Scientist: The target is a bacterial protein containing a polymerase nucleotidyl transferase domain, and the binder is a nanobody.

Target sequence: MISWRVARLSPLETIVLAAFRRRLVDIVGARLTRTALFGSRARGEGDEDSDLDVFVLVEDLSAADRRAIVDAASDLALEHGLSVSPLVRDPRTFDRATPIARAIEREGVAL

Starting binder: EVQLVESGGGVVQPGGSLRLSCVASRIISSSHPMAWYRQTPGNQRDWLATINPGGDAAYADSVKGRFTVSRDNAKNTVYLQMNSLRPEDTALYYCRDSWYDYWGQGTLVTVSS

Computed backbone of the complex, before any changes:
């Protein structure tokens, strides 16, 4: 069962997450299979200093893909002063039984 | 909960074509990316193609130009059209719901004279 929660985000957080998603599509295209906000900001907790934790699922993820995604998050943090913390995984190797995977399924907000 | 059933495998000559189908029982969501993989004995499953809900597709370099993935959401079905088949395409072919990590049982493709 899929949860359809909407996080309560500031206008700036919304702009940054939209920009990050656009960068993800530029980097990996149709290999991007899932993007979700999780963690404290998805739960409506934290403050302006809290990380924006973003789950990023990419088919056939390469080291170059991962570096480009991390760089894109860093660029946005420098530009906007908001920390974007990507958790980047390949569906083939992502362990869905871990506590973090279960948290993403329970509380993740689709981007 | 989700059953994915691949079909359409068989024996074909080099240069031939096959179309594989992947039918979901009732849980496949038209909003999920779907993927094809293949596996040879003793090896990991190799990713071949992914199609998102909007119909955009991505392909591994090894099959680009020869294989085409498509979907028919009304039938809960994903297809893999395989053209210009080579002996090295011989493998067990799987479809997958990449969102929920559901796999089919596989359909065997053998490319040989």
């Amino acid at each position: 069962m899929i949860s359809w929660r909407v996080a309560r985000l500031s206008p700036l957080e919304t702009i940054v997450l939209a920009a990050f998603r656009r960068r993800l599509v530029d980097i990996v295209g149709a290999r991007l299979t899932r993007t979700a906000l999780f963690g404290s900001r998805a739960r409506g907790e934290g403050d302006e200093d809290s990380d924006l934790d973003v789950f990023v699922l990419v088919e056939d993820l390469s080291a170059a893909d991962r570096r480009a995604i991390v760089d894109a998050a860093s660029d946005l943090a420098l530009e906007h002063g908001l920390s974007v913390s990507p958790l980047v995984r390949d569906p083939r190797t992502f362990d869905r039984a871990t506590p973090i995977a279960r948290a993403i399924e329970r509380e993740g907000v689709a981007l | 909960e989700v059953q994915l059933v691949e079909s359409g495998g068989g024996v074909v000559q080099p240069g031939g074509s096959l179309r594989l189908s992947c039918v979901a029982s009732r849980i496949i969501s038209s909003s999920h990316p779907m993927a094809w993989y293949r596996q040879t004995p003793g090896n990991q499953r190799d990713w071949l193609a992914t199609i998102n809900p909007g119909g955009d597709a991505a392909y591994a370099d090894s099959v680009k130009g020869r294989f085409t993935v498509s979907r028919d959401n009304a039938k809960n079905t994903v297809y893999l059209q395989m053209n210009s088949l080579r002996p090295e395409d011989t493998a067990l072919y799987y479809c997958r719901d990449s969102w929920y990590d559901y796999w089919g049982q596989g359909t065997l493709v053998t490319v040989s004279s």

Where do they meet?

Colleague: At the target's strand residues Thr33, Arg34 and Leu57, and its loop residues Ala30 to Leu32, Glu59, Asp60, Asp90 to Arg92, and Arg96. Numbering runs sequentially along each chain, without an antibody scheme. All structures and binding effects here come from computation, not measurement.

The binder's framework uses Tyr37 to hydrogen-bond with target Glu59, Arg45 to reach target Arg92, and Trp47 to cover target Arg31, Glu59 and Asp60. Its CDR loops supply the rest.

Scientist: The first trial is H32R/S98A. How does it affect complex formation?

Colleague: It is predicted to favour the complex, and becomes the incumbent, our best design so far. Binder position 32, in CDR1, has no steady contact before or after. In CDR3, Ala98 gives up serine's contacts with target Thr33 and Glu59, settles against target Pro91, and keeps a backbone hydrogen bond to target Arg96. Binder Asp46 gains a salt bridge to target Arg92, while binder Asp101 loses its bridge to target Arg96. Neither swap can be credited alone.

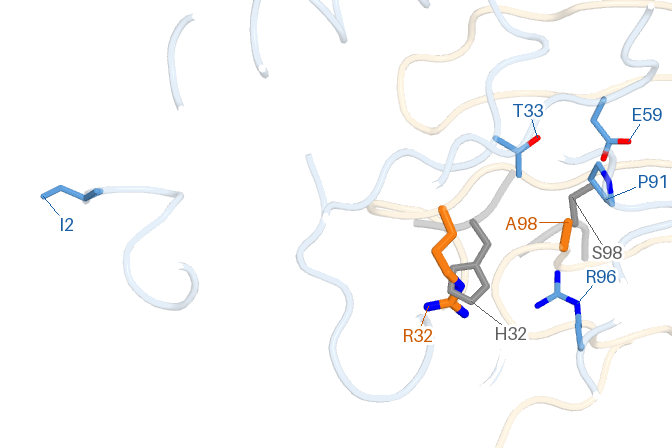
S98A and H32R near target Thr33, Glu59, Pro91 and Arg96, with old side chains gray, new ones orange and target residues blue. These views use one predicted model apiece and draw its polar contacts as dashes; the text counts only contacts that most of the models share.

Scientist: What would you expect from N52M/A58R/W99I?

Colleague: Much weaker predicted binding, so the incumbent stays. No reliable pose emerges. In CDR2, Asn52 only grazes target Ala30, and Ala58 rests on target Ala30 and Arg31, where another arginine could bring crowding and repulsion. In CDR3, isoleucine may poorly replace the broad Trp99 ring lying on target Arg34.

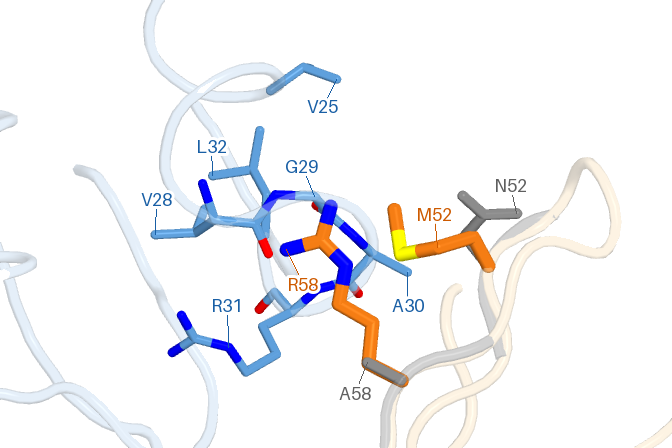
A58R and N52M, laid onto the earlier pose, near target Ala30, Arg31 and Leu32.

Scientist: Should A98F/Y100L bind worse than the incumbent?

Colleague: Yes, far worse in the prediction, with no dependable placement. Binder Ala98 sits against target Pro91, probably with too little room for a phenyl ring. Its CDR3 neighbour Tyr100 only brushes target Arg96 and Glu105, so I suspect the phenylalanine more.

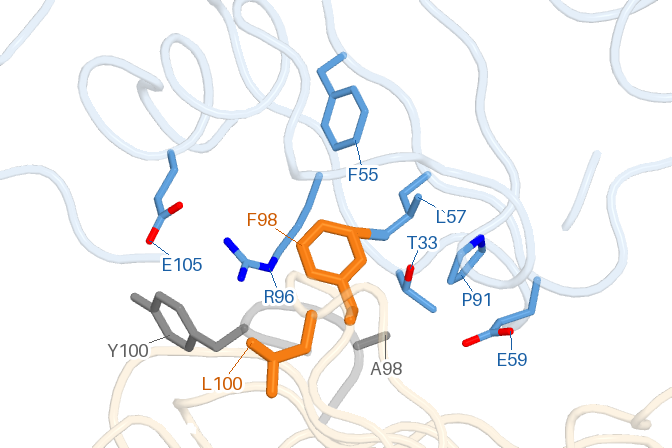
A98F and Y100L near target Thr33, Glu59, Pro91, Arg96 and Glu105.

Scientist: What does A57V/D101S do to the complex?

Colleague: It is predicted to disfavour it. Both positions keep their contacts: binder 57, in CDR2, skims target Ala30, and binder 101 leans on target Arg96. Serine does remove a negative charge beside that arginine. Binder Asn52 gains a hydrogen bond to target Ala30's backbone, but the Asp46 salt bridge goes, as does the packing of binder Tyr37 on target Glu59 and binder Arg96 on target Pro91.

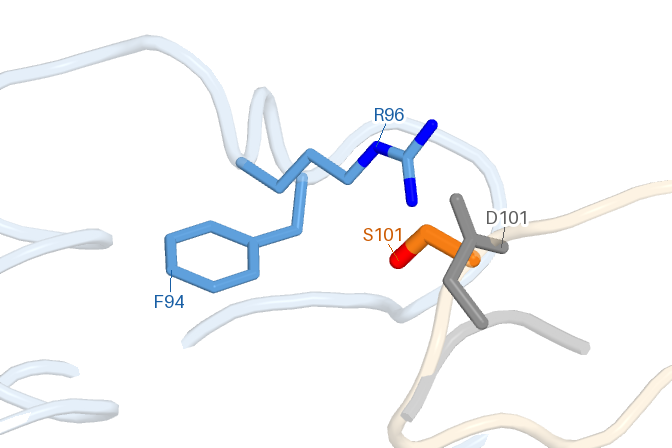
D101S near target Phe94 and Arg96.

Scientist: And what do you expect of T50M/Y100E?

Colleague: Far weaker modelled binding, without a convincing pose. Binder Thr50, in CDR2, lies just within reach of target Ala30 and Glu59, and methionine may be too long there. Binder Glu100 would also put an acid near target Glu105.

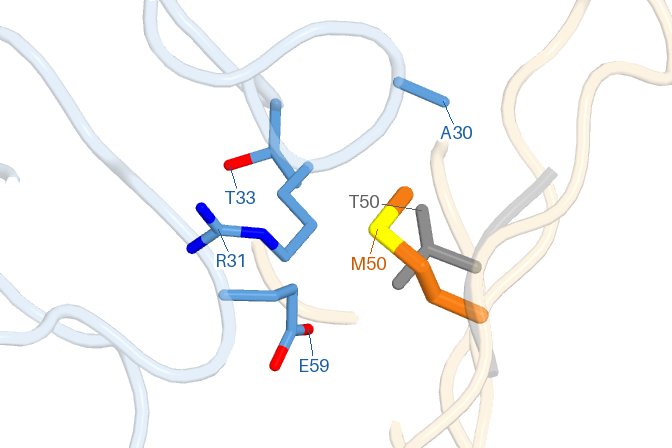
T50M near target Ala30, Arg31, Thr33 and Glu59.

Scientist: Would W99Q/D101E be a step down?

Colleague: Yes, a large predicted one, with no settled pose. Glutamine removes the binder's aromatic surface from target Arg34. Binder Glu101 keeps the charge beside target Arg96, making the lost tryptophan the likelier cause, though the extra length could matter.

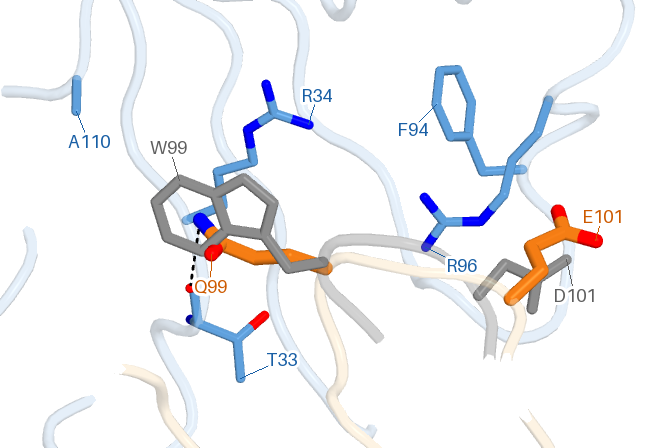
W99Q and D101E near target Thr33, Arg34, Phe94 and Arg96.

Scientist: What is the prediction for A98S/Y100R?

Colleague: Complex formation is favoured, making this the new incumbent. The restored binder Ser98 again touches target Thr33 and hydrogen-bonds to target Glu59. Binder Arg100 turns a glancing contact into a salt bridge with target Glu105, despite the like charge of target Arg34 nearby. These polar pairings plausibly explain the gain.

Elsewhere, binder Tyr37 shifts its packing from target Glu59 to Arg92, binder Thr50 meets target Glu59, and binder Asn52 bonds to target Ala30's backbone. The Asp46 salt bridge disappears.

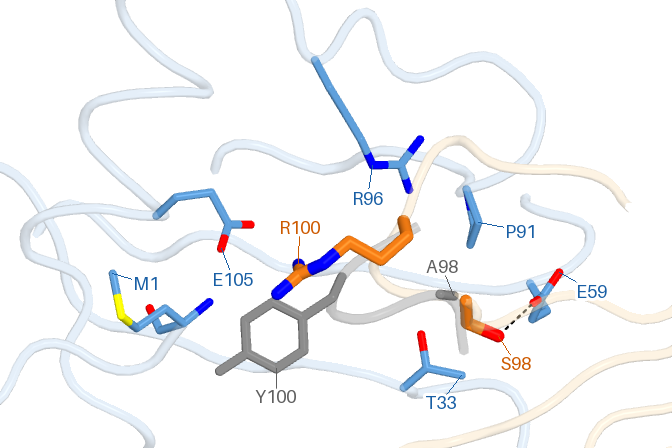
A98S and Y100R near target Thr33, Glu59, Arg96 and Glu105.

Scientist: What would you expect with P33F/R100H/D101L?

Colleague: Much weaker binding is predicted, and the pose becomes uncertain. Binder Pro33, in CDR1, fits against target Thr33, where phenylalanine may be too bulky. Histidine, shorter and mostly neutral, is unlikely to keep the bridge to target Glu105, and leucine takes the acid away from target Arg96.

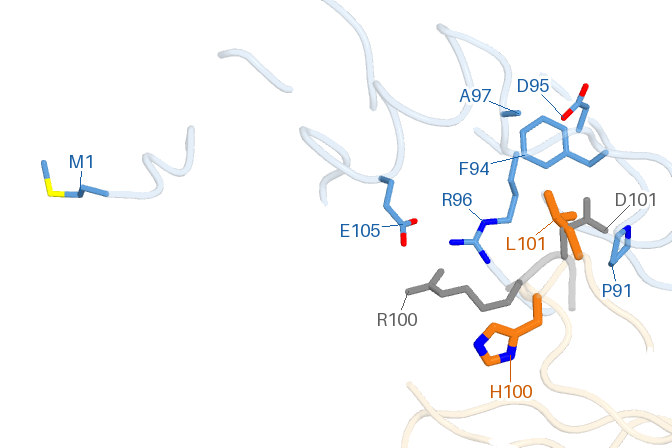
D101L and R100H near target Phe94, Arg96 and Glu105.

Scientist: Does P33L/D101Y fall below the incumbent?

Colleague: Yes, far below in predicted binding, with no trustworthy pose. Binder Arg100 is retained here, so it cannot offset this pair. Losing proline's rigid ring against target Thr33 could be responsible, as could a bulky, uncharged tyrosine beside target Arg96.

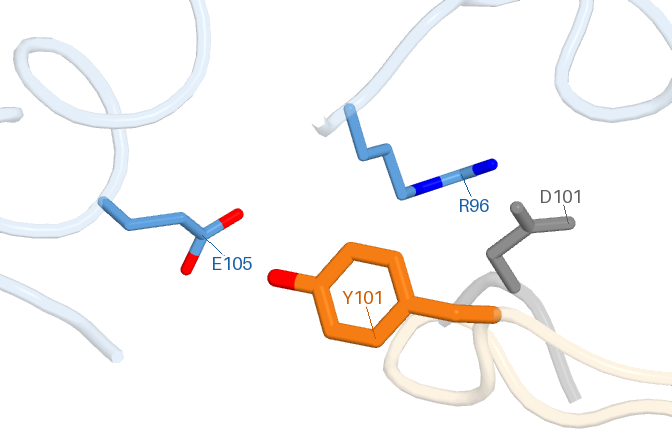
D101Y, laid onto the earlier pose, near target Arg96 and Glu105.

Scientist: How does T50K/W99N affect complex formation?

Colleague: It is predicted to be strongly disfavoured, and no clear pose forms. Lysine might pair with target Glu59, but binder Thr50 already packs there, perhaps leaving little room. Binder Trp99 covers target Arg34 and hydrogen-bonds to target Thr33's backbone and to target Arg96. Asparagine is probably too small to do all that.

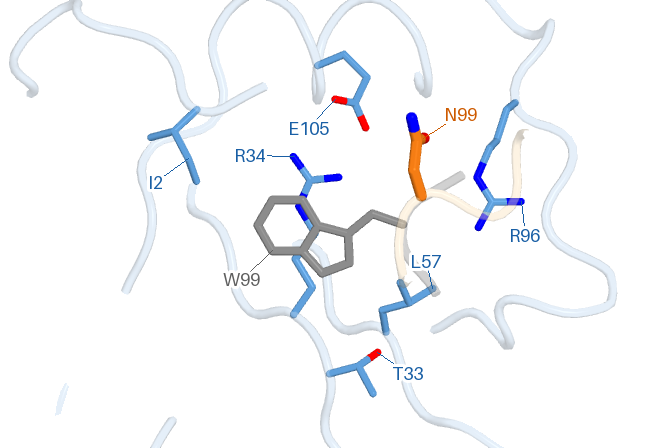
W99N, laid onto the earlier pose, near target Thr33, Arg34, Leu57 and Arg96.

Scientist: What do you expect from N52V/D56L/S98L?

Colleague: Far weaker computed binding, with the placement unresolved. Valine and leucine side chains cannot make the hydrogen bonds that binder Asn52 and Ser98 offer target Ala30 and Glu59, and Leu98 adds bulk. Binder Asp56, in CDR2, only skirts target Ala30, so its role is unclear.

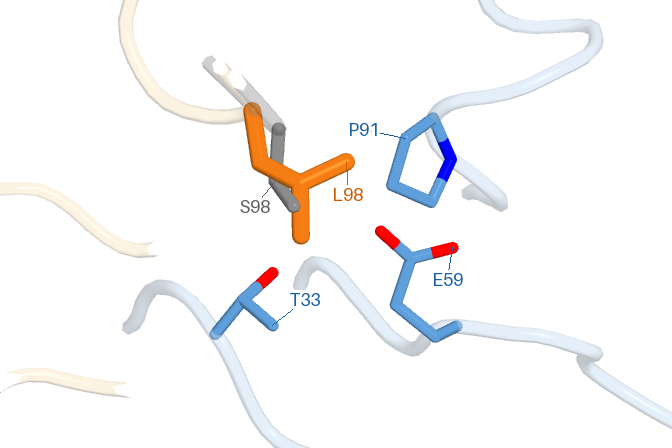
S98L, laid onto the earlier pose, near target Thr33, Glu59 and Pro91.

Scientist: Should D56Y/R100Y bind less well?

Colleague: Yes, the prediction is worse. Binder Tyr56 gains nothing at target Ala30. Binder Tyr100 loses the salt bridge to target Glu105 and merely grazes target Arg96, which supports a role for arginine. Binder Asn52 also loses its hydrogen bond.

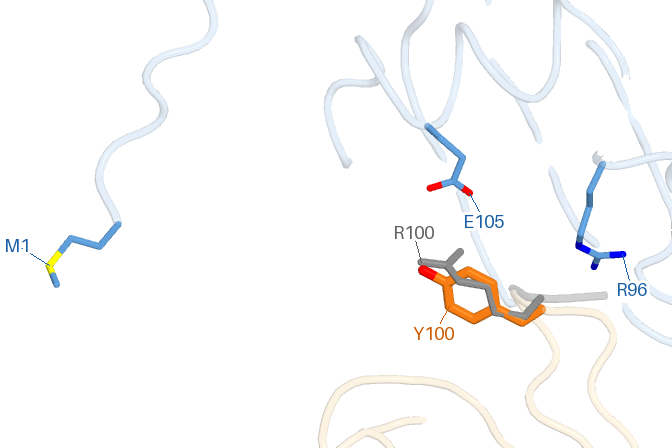
R100Y near target Met1, Arg96 and Glu105.

Scientist: What happens to the complex with S98T/R100Q?

Colleague: It is predicted to be disfavoured. Binder Thr98 keeps a hydroxyl and the backbone bond to target Arg96, yet trades target Thr33 and Glu59 for Pro91, perhaps because of its extra methyl. Neutral binder Gln100 gives up the bridge to target Glu105.

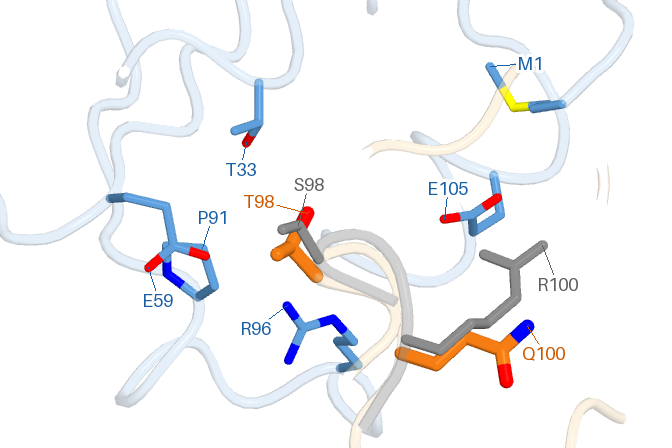
S98T and R100Q near target Thr33, Glu59, Pro91 and Glu105.

Scientist: What would you expect of P33V/S98H?

Colleague: Much weaker predicted binding, lacking a credible pose. Both binder positions touch target Thr33. Valine is near proline's size but does not constrain the backbone as tightly. Histidine can hydrogen-bond, but its ring probably overfills serine's place beside target Glu59.

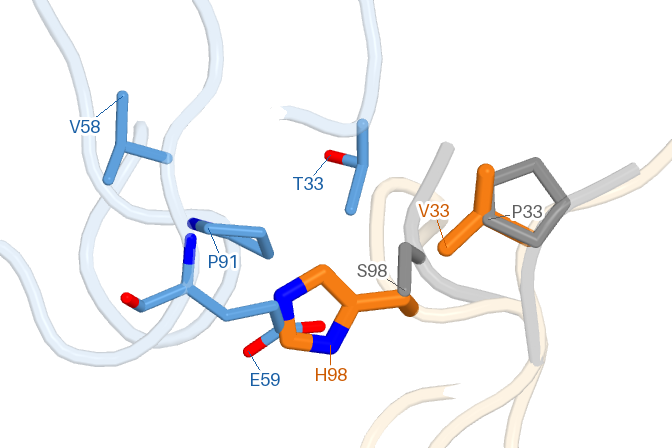
S98H and P33V, laid onto the earlier pose, near target Thr33, Glu59 and Pro91.

Scientist: Is D56T/D101G worse than the incumbent?

Colleague: Yes, predicted to be far worse. Binder Thr56 stays at the fringe of target Ala30, while binder Gly101 nearly loses touch with target Arg96. Glycine removes a charge and may loosen CDR3, but the contacts alone hardly explain so large a drop.

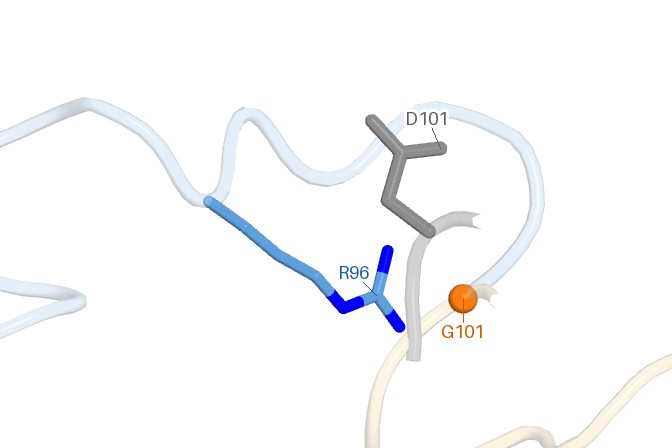
D101G near target Arg96.

Scientist: What does S31D/T50V/R96K do to complex formation?

Colleague: It is predicted to favour it, so this becomes the incumbent. Binder position 31, in CDR1, makes no lasting contact either way. Binder Val50 keeps threonine's branched shape and its packing on target Glu59. In CDR3, binder Lys96 loses arginine's packing and hydrogen bond at target Pro91, and remains near the like-charged target Arg96. Binder Ser98 gains a hydrogen bond to target Thr33. That may help, but the contacts single out no swap.

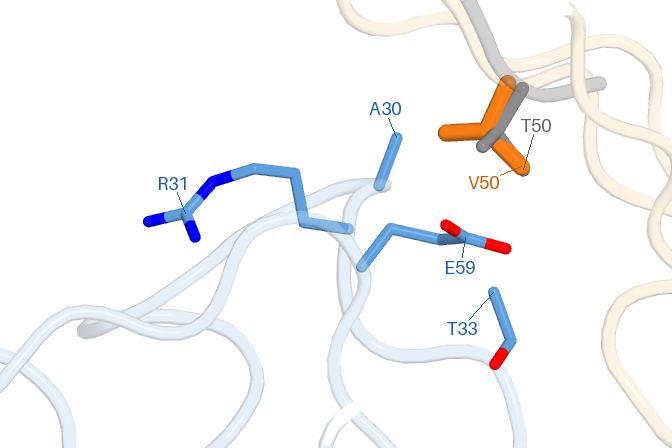
T50V near target Ala30, Arg31, Thr33 and Glu59.

Scientist: What would you expect from A35D/N52H?

Colleague: Far weaker modelled binding, with no reliable pose. Binder Ala35, in CDR1, just reaches target Glu59, so aspartate would likely bring two acids together. Histidine may also fail to reproduce binder Asn52's bond to target Ala30's backbone.

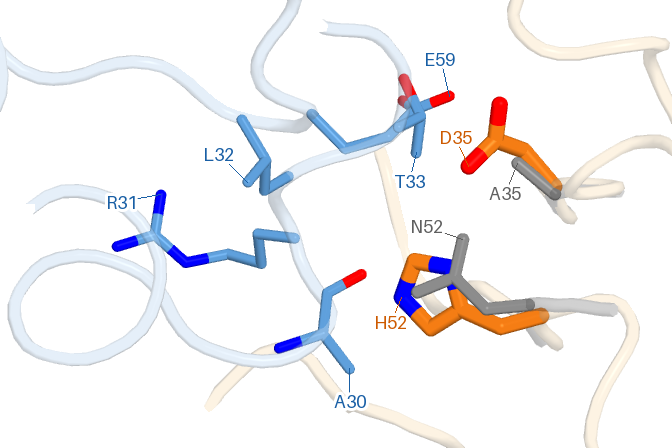
N52H and A35D, laid onto the earlier pose, near target Ala30, Thr33 and Glu59.

Scientist: Should A35N/V50R bind worse?

Colleague: Yes, much worse by prediction, and the pose is again uncertain. Both binder positions face target Glu59, and both grow. Arginine offers a complementary charge, but like methionine and lysine at position 50, it may simply be too long.

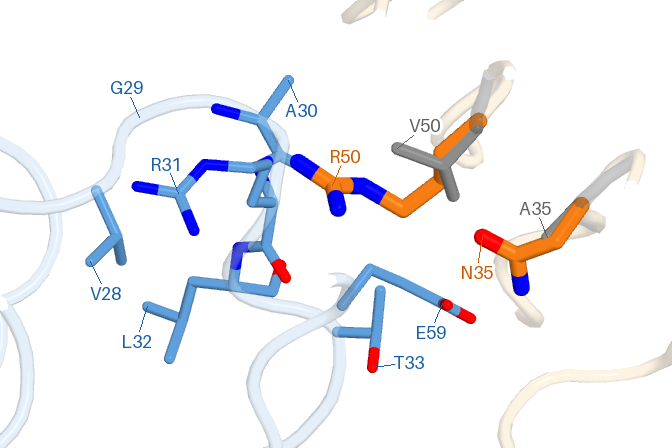
V50R and A35N, laid onto the earlier pose, near target Ala30, Arg31, Thr33 and Glu59.

Scientist: How does A35P/D56Q/S98G affect the complex?

Colleague: It is predicted to disfavour it. Binder Pro35 gains packing on target Glu59, and binder Gln56 stays marginal at target Ala30. Binder Gly98 loses all of serine's hydrogen bonds, only brushing target Thr33 and Leu57. Binder Val50 and Asn52 lose their holds on target Glu59 and Ala30. The losses apparently outweigh the one gain.

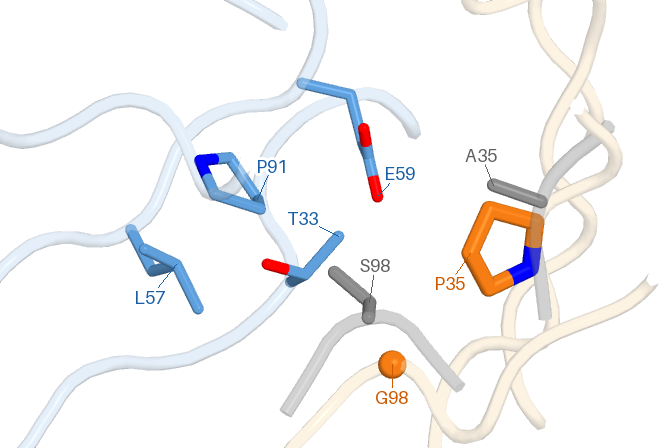
S98G and A35P near target Thr33, Leu57, Glu59 and Pro91.

Scientist: Which design is best overall?

Colleague: The one carrying S31D/H32R/T50V/R96K/Y100R, with position 98 back at serine. It is predicted to bind far better than the start, with a confidently modelled interface.

Final binder: EVQLVESGGGVVQPGGSLRLSCVASRIISSDRPMAWYRQTPGNQRDWLAVINPGGDAAYADSVKGRFTVSRDNAKNTVYLQMNSLRPEDTALYYCKDSWRDYWGQGTLVTVSS

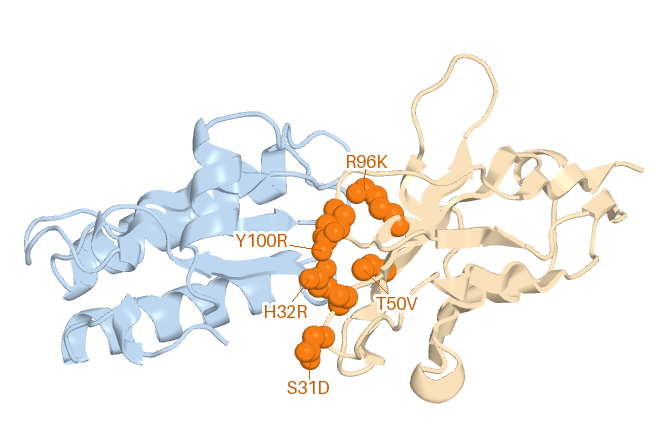
The whole final complex, with the target pale blue, the binder pale orange and side chains that differ from the start as orange spheres.

Scientist: So what does this target want from a binder?

Colleague: The predictions favour compact side chains around target Thr33 and Glu59: on the binder, proline at 33, alanine at 35, valine or threonine at 50, and serine at 98, though alanine there is tolerated. They favour binder Trp99 over target Arg34, Asp101 against target Arg96, and Asn52 and Ala58 at target Ala30. Binder Arg100 also looks useful, although its bridge to target Glu105 is not among the final model's contacts. Framework Tyr37, Arg45 and Trp47, never varied, hold the target's Arg31, Glu59, Asp60 and Arg92.

They argue against long side chains at binder 50, bulky ones at 98, acids at 35 or 100, and replacing Pro33, Asn52, Trp99 or Asp101. Because the swaps always come in groups, each preference remains an inference.